Client: The target is V-type proton ATPase subunit G from Bdelloidea.

Target sequence: MLQSRGITDLISAEKEAQGRIEEARKRKNKRLKEAQNEAKTEIEHFKGDRDQRYKSLEQQQLGNRNQMTEESNRTTQVQIGDLKNQYETSKEALLERILTLVCDIKPESHINVRID

Starting binder sequence: SSESISPEEADERIDEVNAELRVGLRAQLVALLDAGAPISDFMAVIDETIRIRDYRHSEIMRLANQ

Here is the predicted structure of the unmutated complex.
């Protein structure tokens, strides 16, 4: 059984290597799911916030129509401009976040950098 | 063309793939946002980009490990 100790070591090393491969695959799958869920959540929040802000401004504009003044109209136009700027800023932040999650990934550098 | 590549060349090719996919995905996401597309269209484009990324990265790493 002395030679079986050498064979047992080889079998144990292969089993450990298979375990490391399986754990690396699990980590990759977890990161993929997390990135998908994060992107989905951020897109849903972006759309929901946009819709809510536009709805709130629409209701406010209907109130201003019942009592029309030049100052009220000017204030409403400033708020529309602010919403447009907030939308564009949020859009760029969303794009950058998704691109970072998806495209800024590098594979593990696992290498036979020394062949001999 | 099936020659192995150095770790430095592998890194360069990985960077090129990432930059190429980044440009393409950005354009697709902008178009979906402008169209008011449903969330399922975003996820489809994102998932496809991830699959292409993983495939191209795996091929480069295979060449680096030969």
């Amino acid at each position: 059984m002395l030679q079986s100790r050498g064979i047992t070591d080889l079998i144990s090393a292969e089993k450990e290597a298979q375990g490391r491969i399986e754990e690396a695959r699990k980590r990759k799958n977890k990161r993929l799911k997390e990135a998908q869920n994060e992107a989905k959540t951020e897109i849903e929040h972006f759309k929901g916030d946009r819709d809510q802000r536009y709805k709130s401004l629409e209701q406010q504009q209907l109130g201003n129509r019942n009592q029309m003044t030049e100052e009220s109209n000017r204030t409403t136009q400033v708020q529309i401009g602010d919403l447009k700027n907030q939308y564009e800023t949020s859009k760029e932040a969303l794009l950058e976040r998704i691109l970072t999650l998806v495209c800024d990934i590098k594979p593990e550098s696992h290498i036979n950098v020394r062949i001999d | 063309s099936s020659e192995s590549i150095s770790p430095e060349e592998a890194d360069e090719r990985i960077d090129e793939v990432n930059a190429e996919l980044r440009v393409g995905l950005r354009a697709q996401l902008v178009a979906l946002l402008d169209a008011g597309a449903p969330i399922s269209d975003f996820m489809a484009v994102i998932d496809e980009t991830i699959r292409i990324r993983d495939y191209r990265h795996s091929e480069i790493m295979r060449l680096a490990n030969q």

Consultant: All structures and outcomes here are computed predictions, with no experimental measurements behind them.

Client: Should changing the binder's Leu29 to Gly make it bind worse than the starting design?

Consultant: Yes, it is predicted to bind worse. Leu29, in the first helix, rests against the target's Leu95 and Ile98, while glycine only grazes Leu95. Losing that hydrophobic side chain probably leaves a gap, and glycine may also loosen the helix. The starting design remains the incumbent, our best so far.

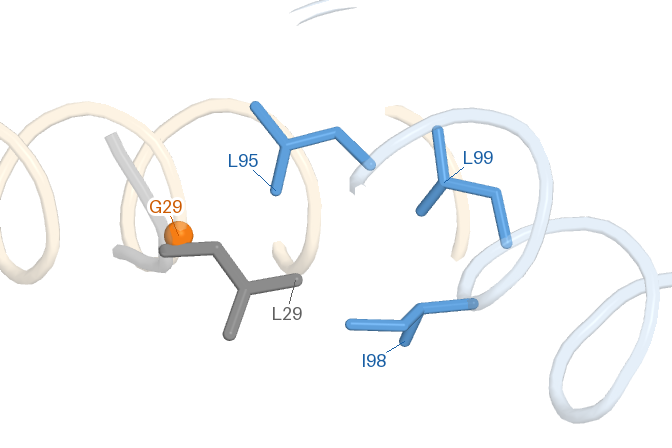
Binder Leu29 to Gly near target Leu95, Ile98 and Leu99, with the old side chain gray, the new residue orange and target residues blue. In every panel, a dashed line is a polar contact in that particular model; the description keeps to bonds found in a majority of the models.

Client: Is it true that Phe42 to Ile with Met61 to Leu leaves binding unaffected?

Consultant: Yes, predicted binding is essentially unaffected. In the binder's second helix, position 42 still meets the target's Ile43, and position 61 its Pro107. Both sites seem to tolerate another hydrophobic side chain, but neither change is kept.

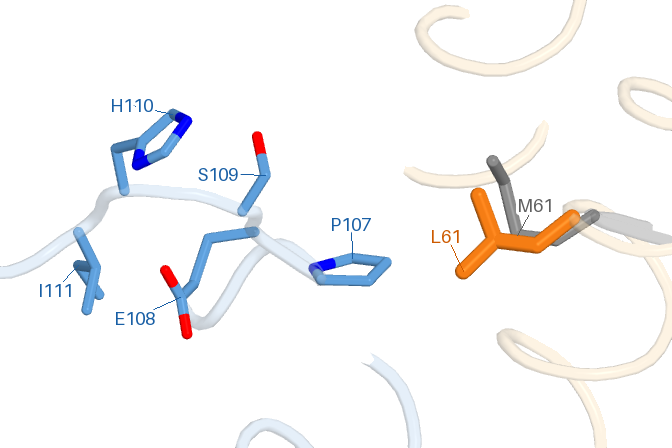
Binder Met61 to Leu beside the target stretch from Pro107 to Ile111.

Client: Leu29 to His with Asp34 to Leu: good idea or bad idea for binding?

Consultant: Bad idea; predicted binding drops sharply. In the incumbent, Leu29 contacts the target's Leu95 and Ile98, and Asp34 forms a salt bridge with its Lys91. The new design cannot be placed reliably on the target, so its contacts are unknown. A polar ring in a hydrophobic patch and the loss of an acid could each contribute.

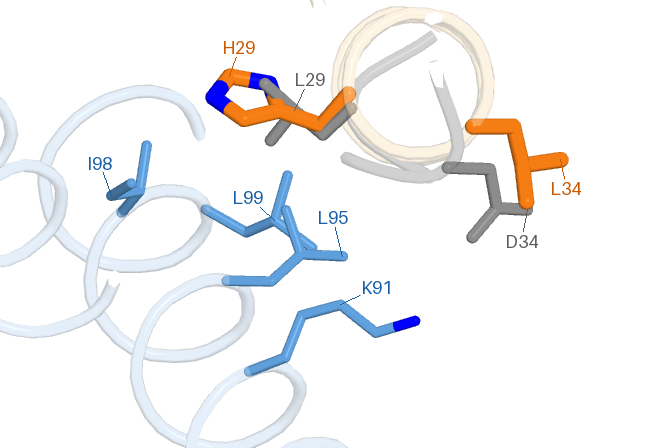
Binder Leu29 to His and Asp34 to Leu, with target Lys91, Leu95, Ile98 and Leu99.

Client: Does Asp47 to Ser make a better or a worse binder?

Consultant: Neither; it is predicted to stay comparable. Asp47, in the second helix, hydrogen bonds to the target's Gln36, which serine hardly reaches. That bond appears to contribute little, and the incumbent stays.

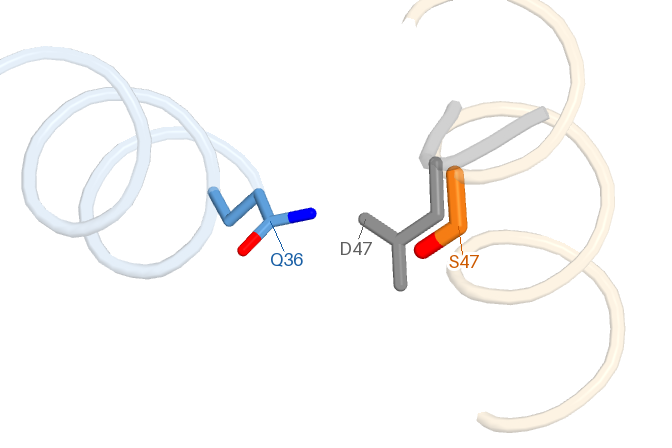
Binder Asp47 to Ser beside target Gln36.

Client: How does Arg53 to Glu compare with the incumbent?

Consultant: It is predicted to outperform it. Arg53, in the second helix, hydrogen bonds to the backbone of target Val102 and leans on Ile105, whereas glutamate only brushes that area. Elsewhere, binder His57 gains a hydrogen bond to target Lys28 and binder Asp54 meets target Leu32, though binder Thr49 leaves target Val102. The contacts at position 53 don't explain the gain, but a negative charge may suit the neighborhood of Lys28 better. This design becomes the incumbent, carrying Glu53 forward.

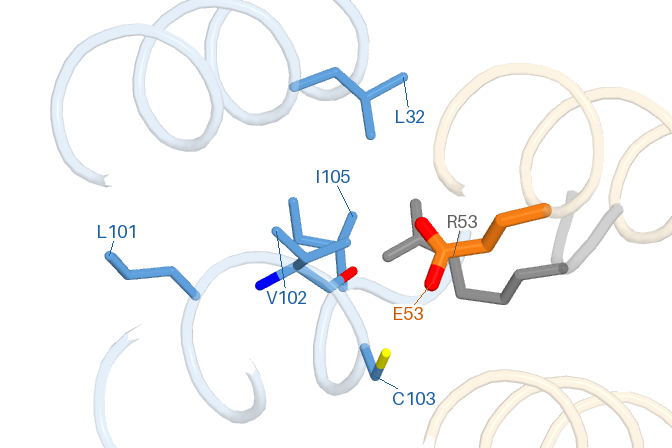
Binder Arg53 to Glu, with target Leu32, Val102, Cys103 and Ile105.

Client: Should Ile39 to Glu with His57 to Phe bind worse than the incumbent?

Consultant: Yes, far worse in the prediction. Ile39, in the second helix, lies against the target's Lys40, Ile43 and Glu44. Glutamate keeps the first two contacts but brings its negative charge close to Glu44. Phe57 touches target Lys28 without histidine's hydrogen bond, and binder Asp54 loses its salt bridge to that lysine as Glu53 gains one. Either change could be responsible.

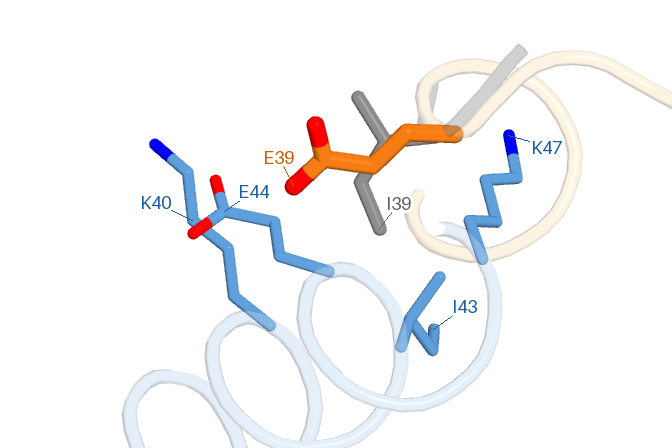
Binder Ile39 to Glu, with target Lys40, Ile43, Glu44 and Lys47.

Client: Would Asn18 to Arg with Asp47 to Ser leave binding unaffected?

Consultant: No, binding is expected to drop. Asn18, in the first helix, hydrogen bonds to the target backbone at Cys103 and Ile105. Arginine keeps only the Ile105 bond, and the binder's Ile14 and Asp15 lose their hold on the target loop around Lys106. Ser47 still bonds to target Gln36 and was neutral alone earlier, so the likelier cause is arginine being too long for this site.

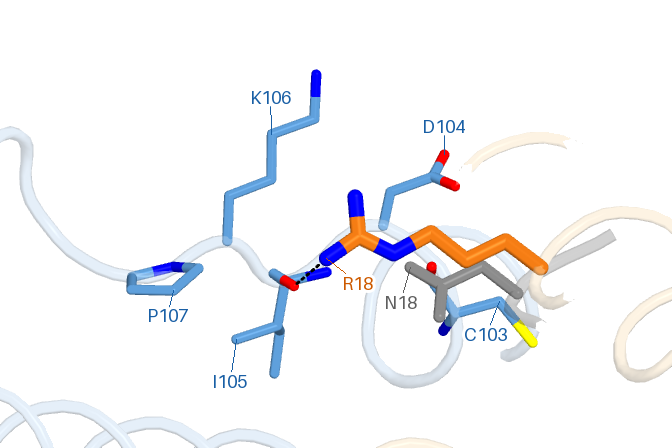
Binder Asn18 to Arg beside the target stretch from Cys103 to Pro107.

Client: Ile14 to Tyr with Arg26 to Val: good idea or bad idea?

Consultant: Bad idea; modelled binding falls. Both sit in the first helix. Tyr14 preserves isoleucine's contacts with the target's Lys106 and Pro107. Val26 still meets target Leu99 but cannot replace arginine's salt bridge to Glu92. That lost charge pair is a plausible cause, though the two changes are not separated.

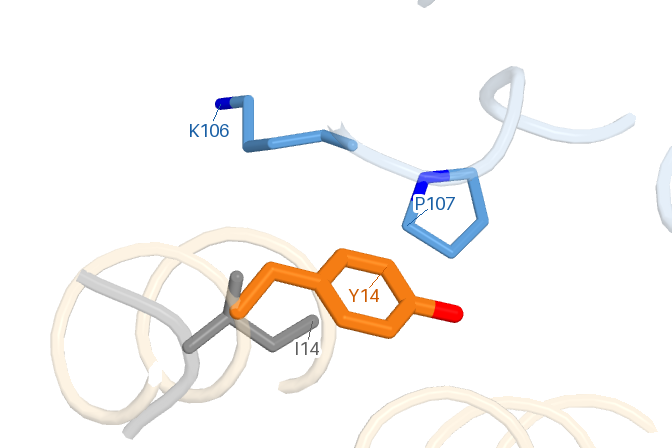
Binder Ile14 to Tyr, with target Lys106 and Pro107.

Client: Does Ile50 to Arg turn this into a better or a worse binder?

Consultant: A worse binder, by prediction. From the second helix, both side chains reach the target's Leu32, Gln36 and Val102. Nearby contacts shift, however, with binder Ile46 moving from target Ile98 to Val102. A long, charged side chain probably fits poorly between leucine and valine.

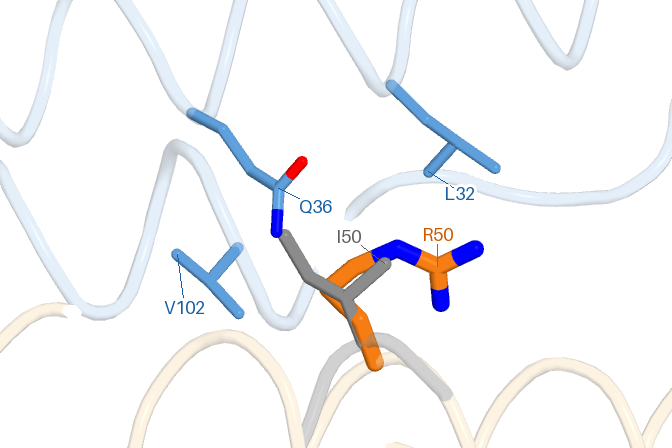
Binder Ile50 to Arg, with target Leu32, Gln36 and Val102.

Client: Evaluate His57 to Phe alone against the incumbent.

Consultant: It is predicted to underperform by a wide margin. Phenylalanine retains the contact with target Pro107 but has no ring nitrogen to hydrogen bond with Lys28. Binder Asn18 also loses its bond to target Ile105. Histidine's polarity seems important, and this change could suffice to explain the earlier drop when it was paired with Glu39.

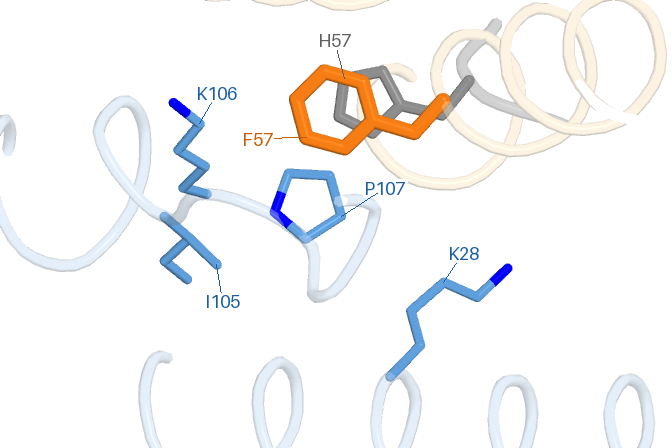
Binder His57 to Phe, with target Lys28, Ile105, Lys106 and Pro107.

Client: Is Ile14 to Asp likely to bind worse than the incumbent?

Consultant: Yes, the prediction is worse. Aspartate gives up isoleucine's packing against the target's Lys106 and Pro107 for a hydrogen bond to its His110. The binder's Asn18, Arg22 and His57 also lose polar contacts. Nonpolar bulk at position 14 probably helps seat the target loop.

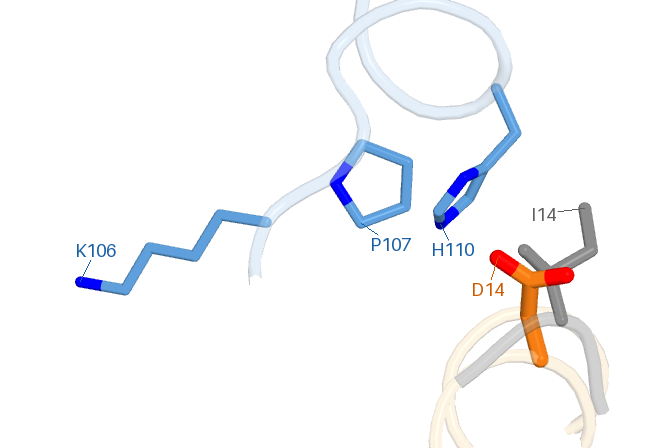
Binder Ile14 to Asp, with target Lys106, Pro107 and His110.

Client: Is it true that Asp54 to Phe makes no difference to binding?

Consultant: No, computed binding drops. Asp54, in the second helix, forms salt bridges with the target's Arg25 and Lys28 and touches its Leu32. Phenylalanine lies against Lys28 and Leu32, but that apparently cannot make up for the lost charge pairing.

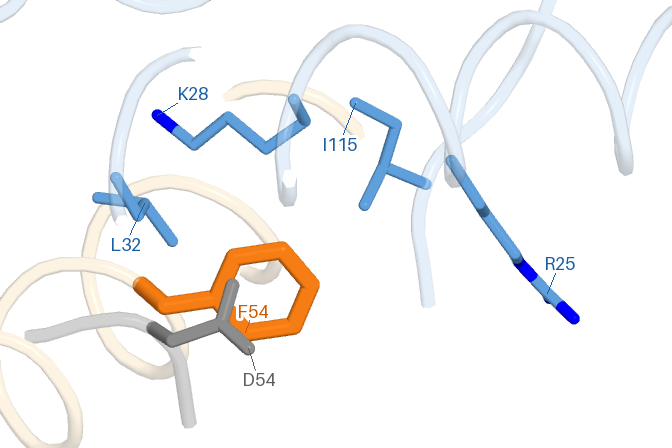
Binder Asp54 to Phe, with target Arg25, Lys28 and Leu32.

Client: Asp11 to Gly: good or bad for binding?

Consultant: Neither, really; predicted binding holds steady. Asp11, in the first helix, only skims target Ser109, and glycine makes no lasting contact. There seems to be little to lose here, and the incumbent stays.

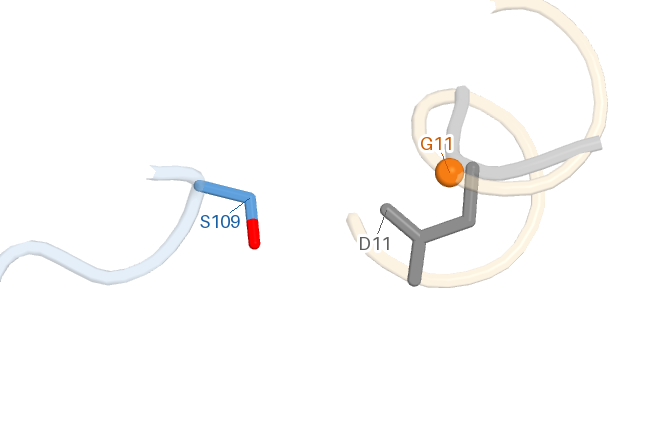
Binder Asp11 to Gly near target Ser109.

Client: Is the binder better or worse with Asn65 to Thr?

Consultant: Neither; it is modelled as comparable. This loop position near the binder's end trades a faint contact with target His110 for one with Asn112, so it probably adds little either way. The change is not kept.

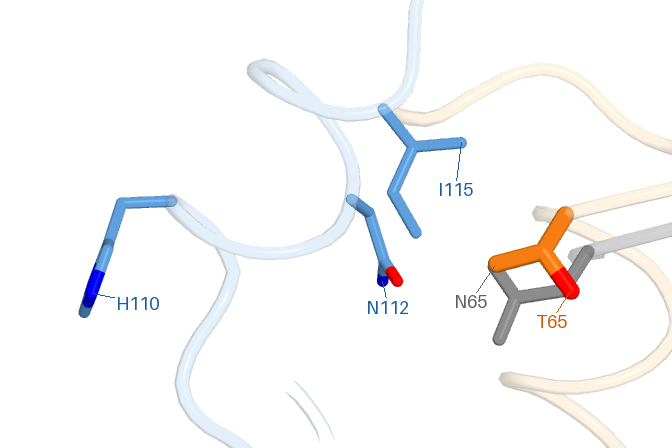
Binder Asn65 to Thr, with target His110, Asn112 and Ile115.

Client: How does Asp54 to His fare against the incumbent?

Consultant: It is expected to underperform. The salt bridges to target Arg25 and Lys28 disappear, leaving only glancing contacts with Lys28, Asn29 and Leu32. Together with the phenylalanine result, this suggests that position 54 needs its negative charge.

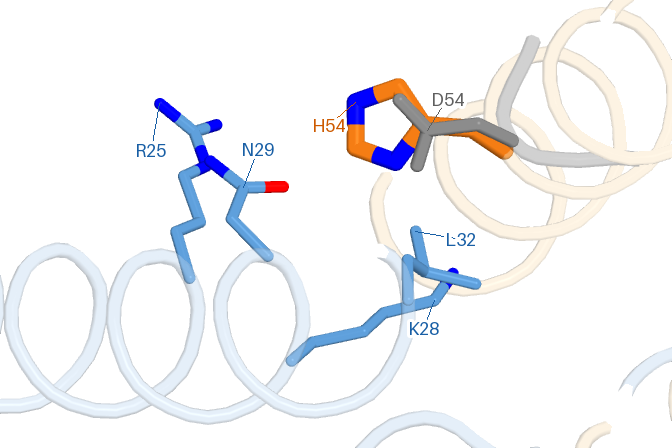
Binder Asp54 to His, with target Arg25, Lys28, Asn29 and Leu32.

Client: Should Leu21 to Gly with Arg22 to Ile weaken binding?

Consultant: Yes, it is predicted to be weaker. In the first helix, position 21 scarcely reaches target Cys103 before or after. Arg22 forms salt bridges with the target's Glu96 and Asp104 and lies along its Leu99 and Cys103, while isoleucine retains only Cys103. Those losses could explain the drop, but glycine may also destabilize the helix.

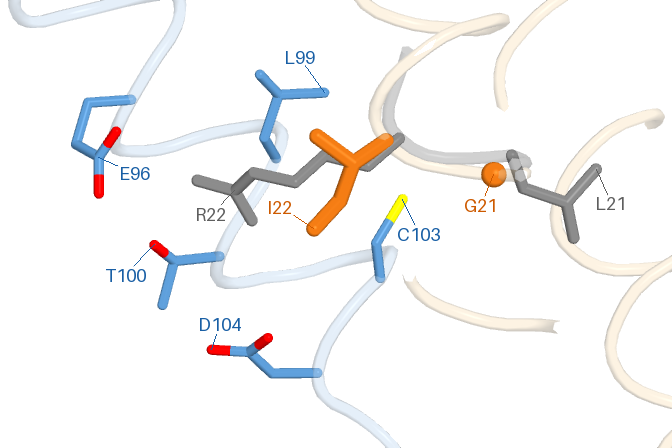
Binder Arg22 to Ile and Leu21 to Gly, with target Glu96, Leu99, Cys103 and Asp104.

Client: Would Leu21 to Lys with Asn65 to Ser leave binding as it is?

Consultant: No, binding is predicted to rise. Lys21 grazes target Cys103 just as leucine does, and Ser65 loses asparagine's faint contact with target His110. Elsewhere, binder His57 gains packing against target Lys28. The contacts at the changed positions don't explain the improvement, and neither change can take the credit alone. Both are carried into the new incumbent.

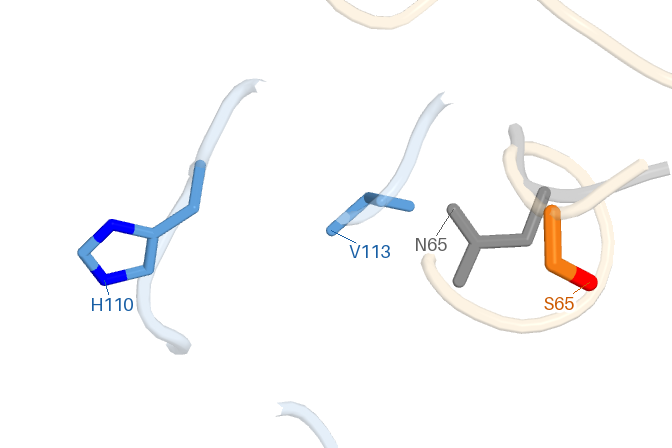
Binder Asn65 to Ser, with target His110 and Val113.

Client: Which design is best overall?

Consultant: The one combining Leu21 to Lys, Arg53 to Glu and Asn65 to Ser. It is predicted to bind far better than the starting design, and its interface is modelled with confidence.

Final binder sequence: SSESISPEEADERIDEVNAEKRVGLRAQLVALLDAGAPISDFMAVIDETIRIEDYRHSEIMRLASQ

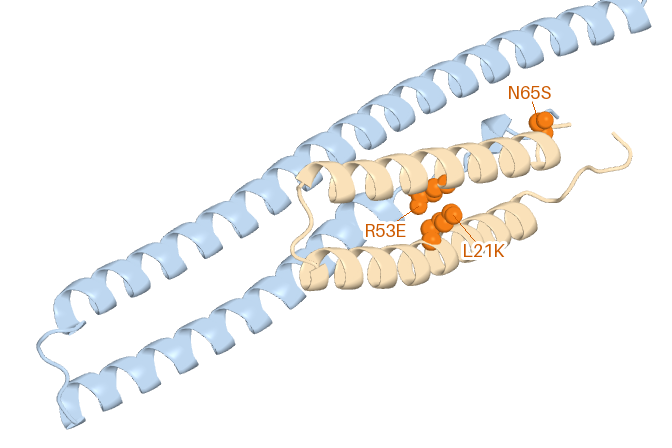
The whole final complex, with the target pale blue, the binder pale orange and the side chains that differ from the start as orange spheres.

Client: What does this target want from a binder?

Consultant: The predictions favor hydrophobic side chains against its helices, with binder Leu29 on target Leu95 and Ile98, and binder Ile50 between target Leu32 and Val102. Along the target stretch from Cys103 to Pro107, they favor nonpolar bulk at binder position 14 and a compact partner for backbone hydrogen bonds, asparagine, at 18.

Near the target's basic Arg25 and Lys28, they favor aspartate at binder position 54 and a hydrogen-bonding histidine at 57, with glutamate preferred to arginine at 53. The salt bridges from the binder's Arg22, Arg26 and Asp34 look worth keeping, as does Ile39, although that evidence comes only from paired changes. Lys21 and Ser65 are favored together for unclear reasons, while positions 11, 42, 47 and 61 tolerate the replacements tried.

The predictions argue against stripping the side chain from position 29, putting arginine at 18 or 50 or an acid at 14, and trading the polar contacts at 54 or 57 for hydrophobic bulk.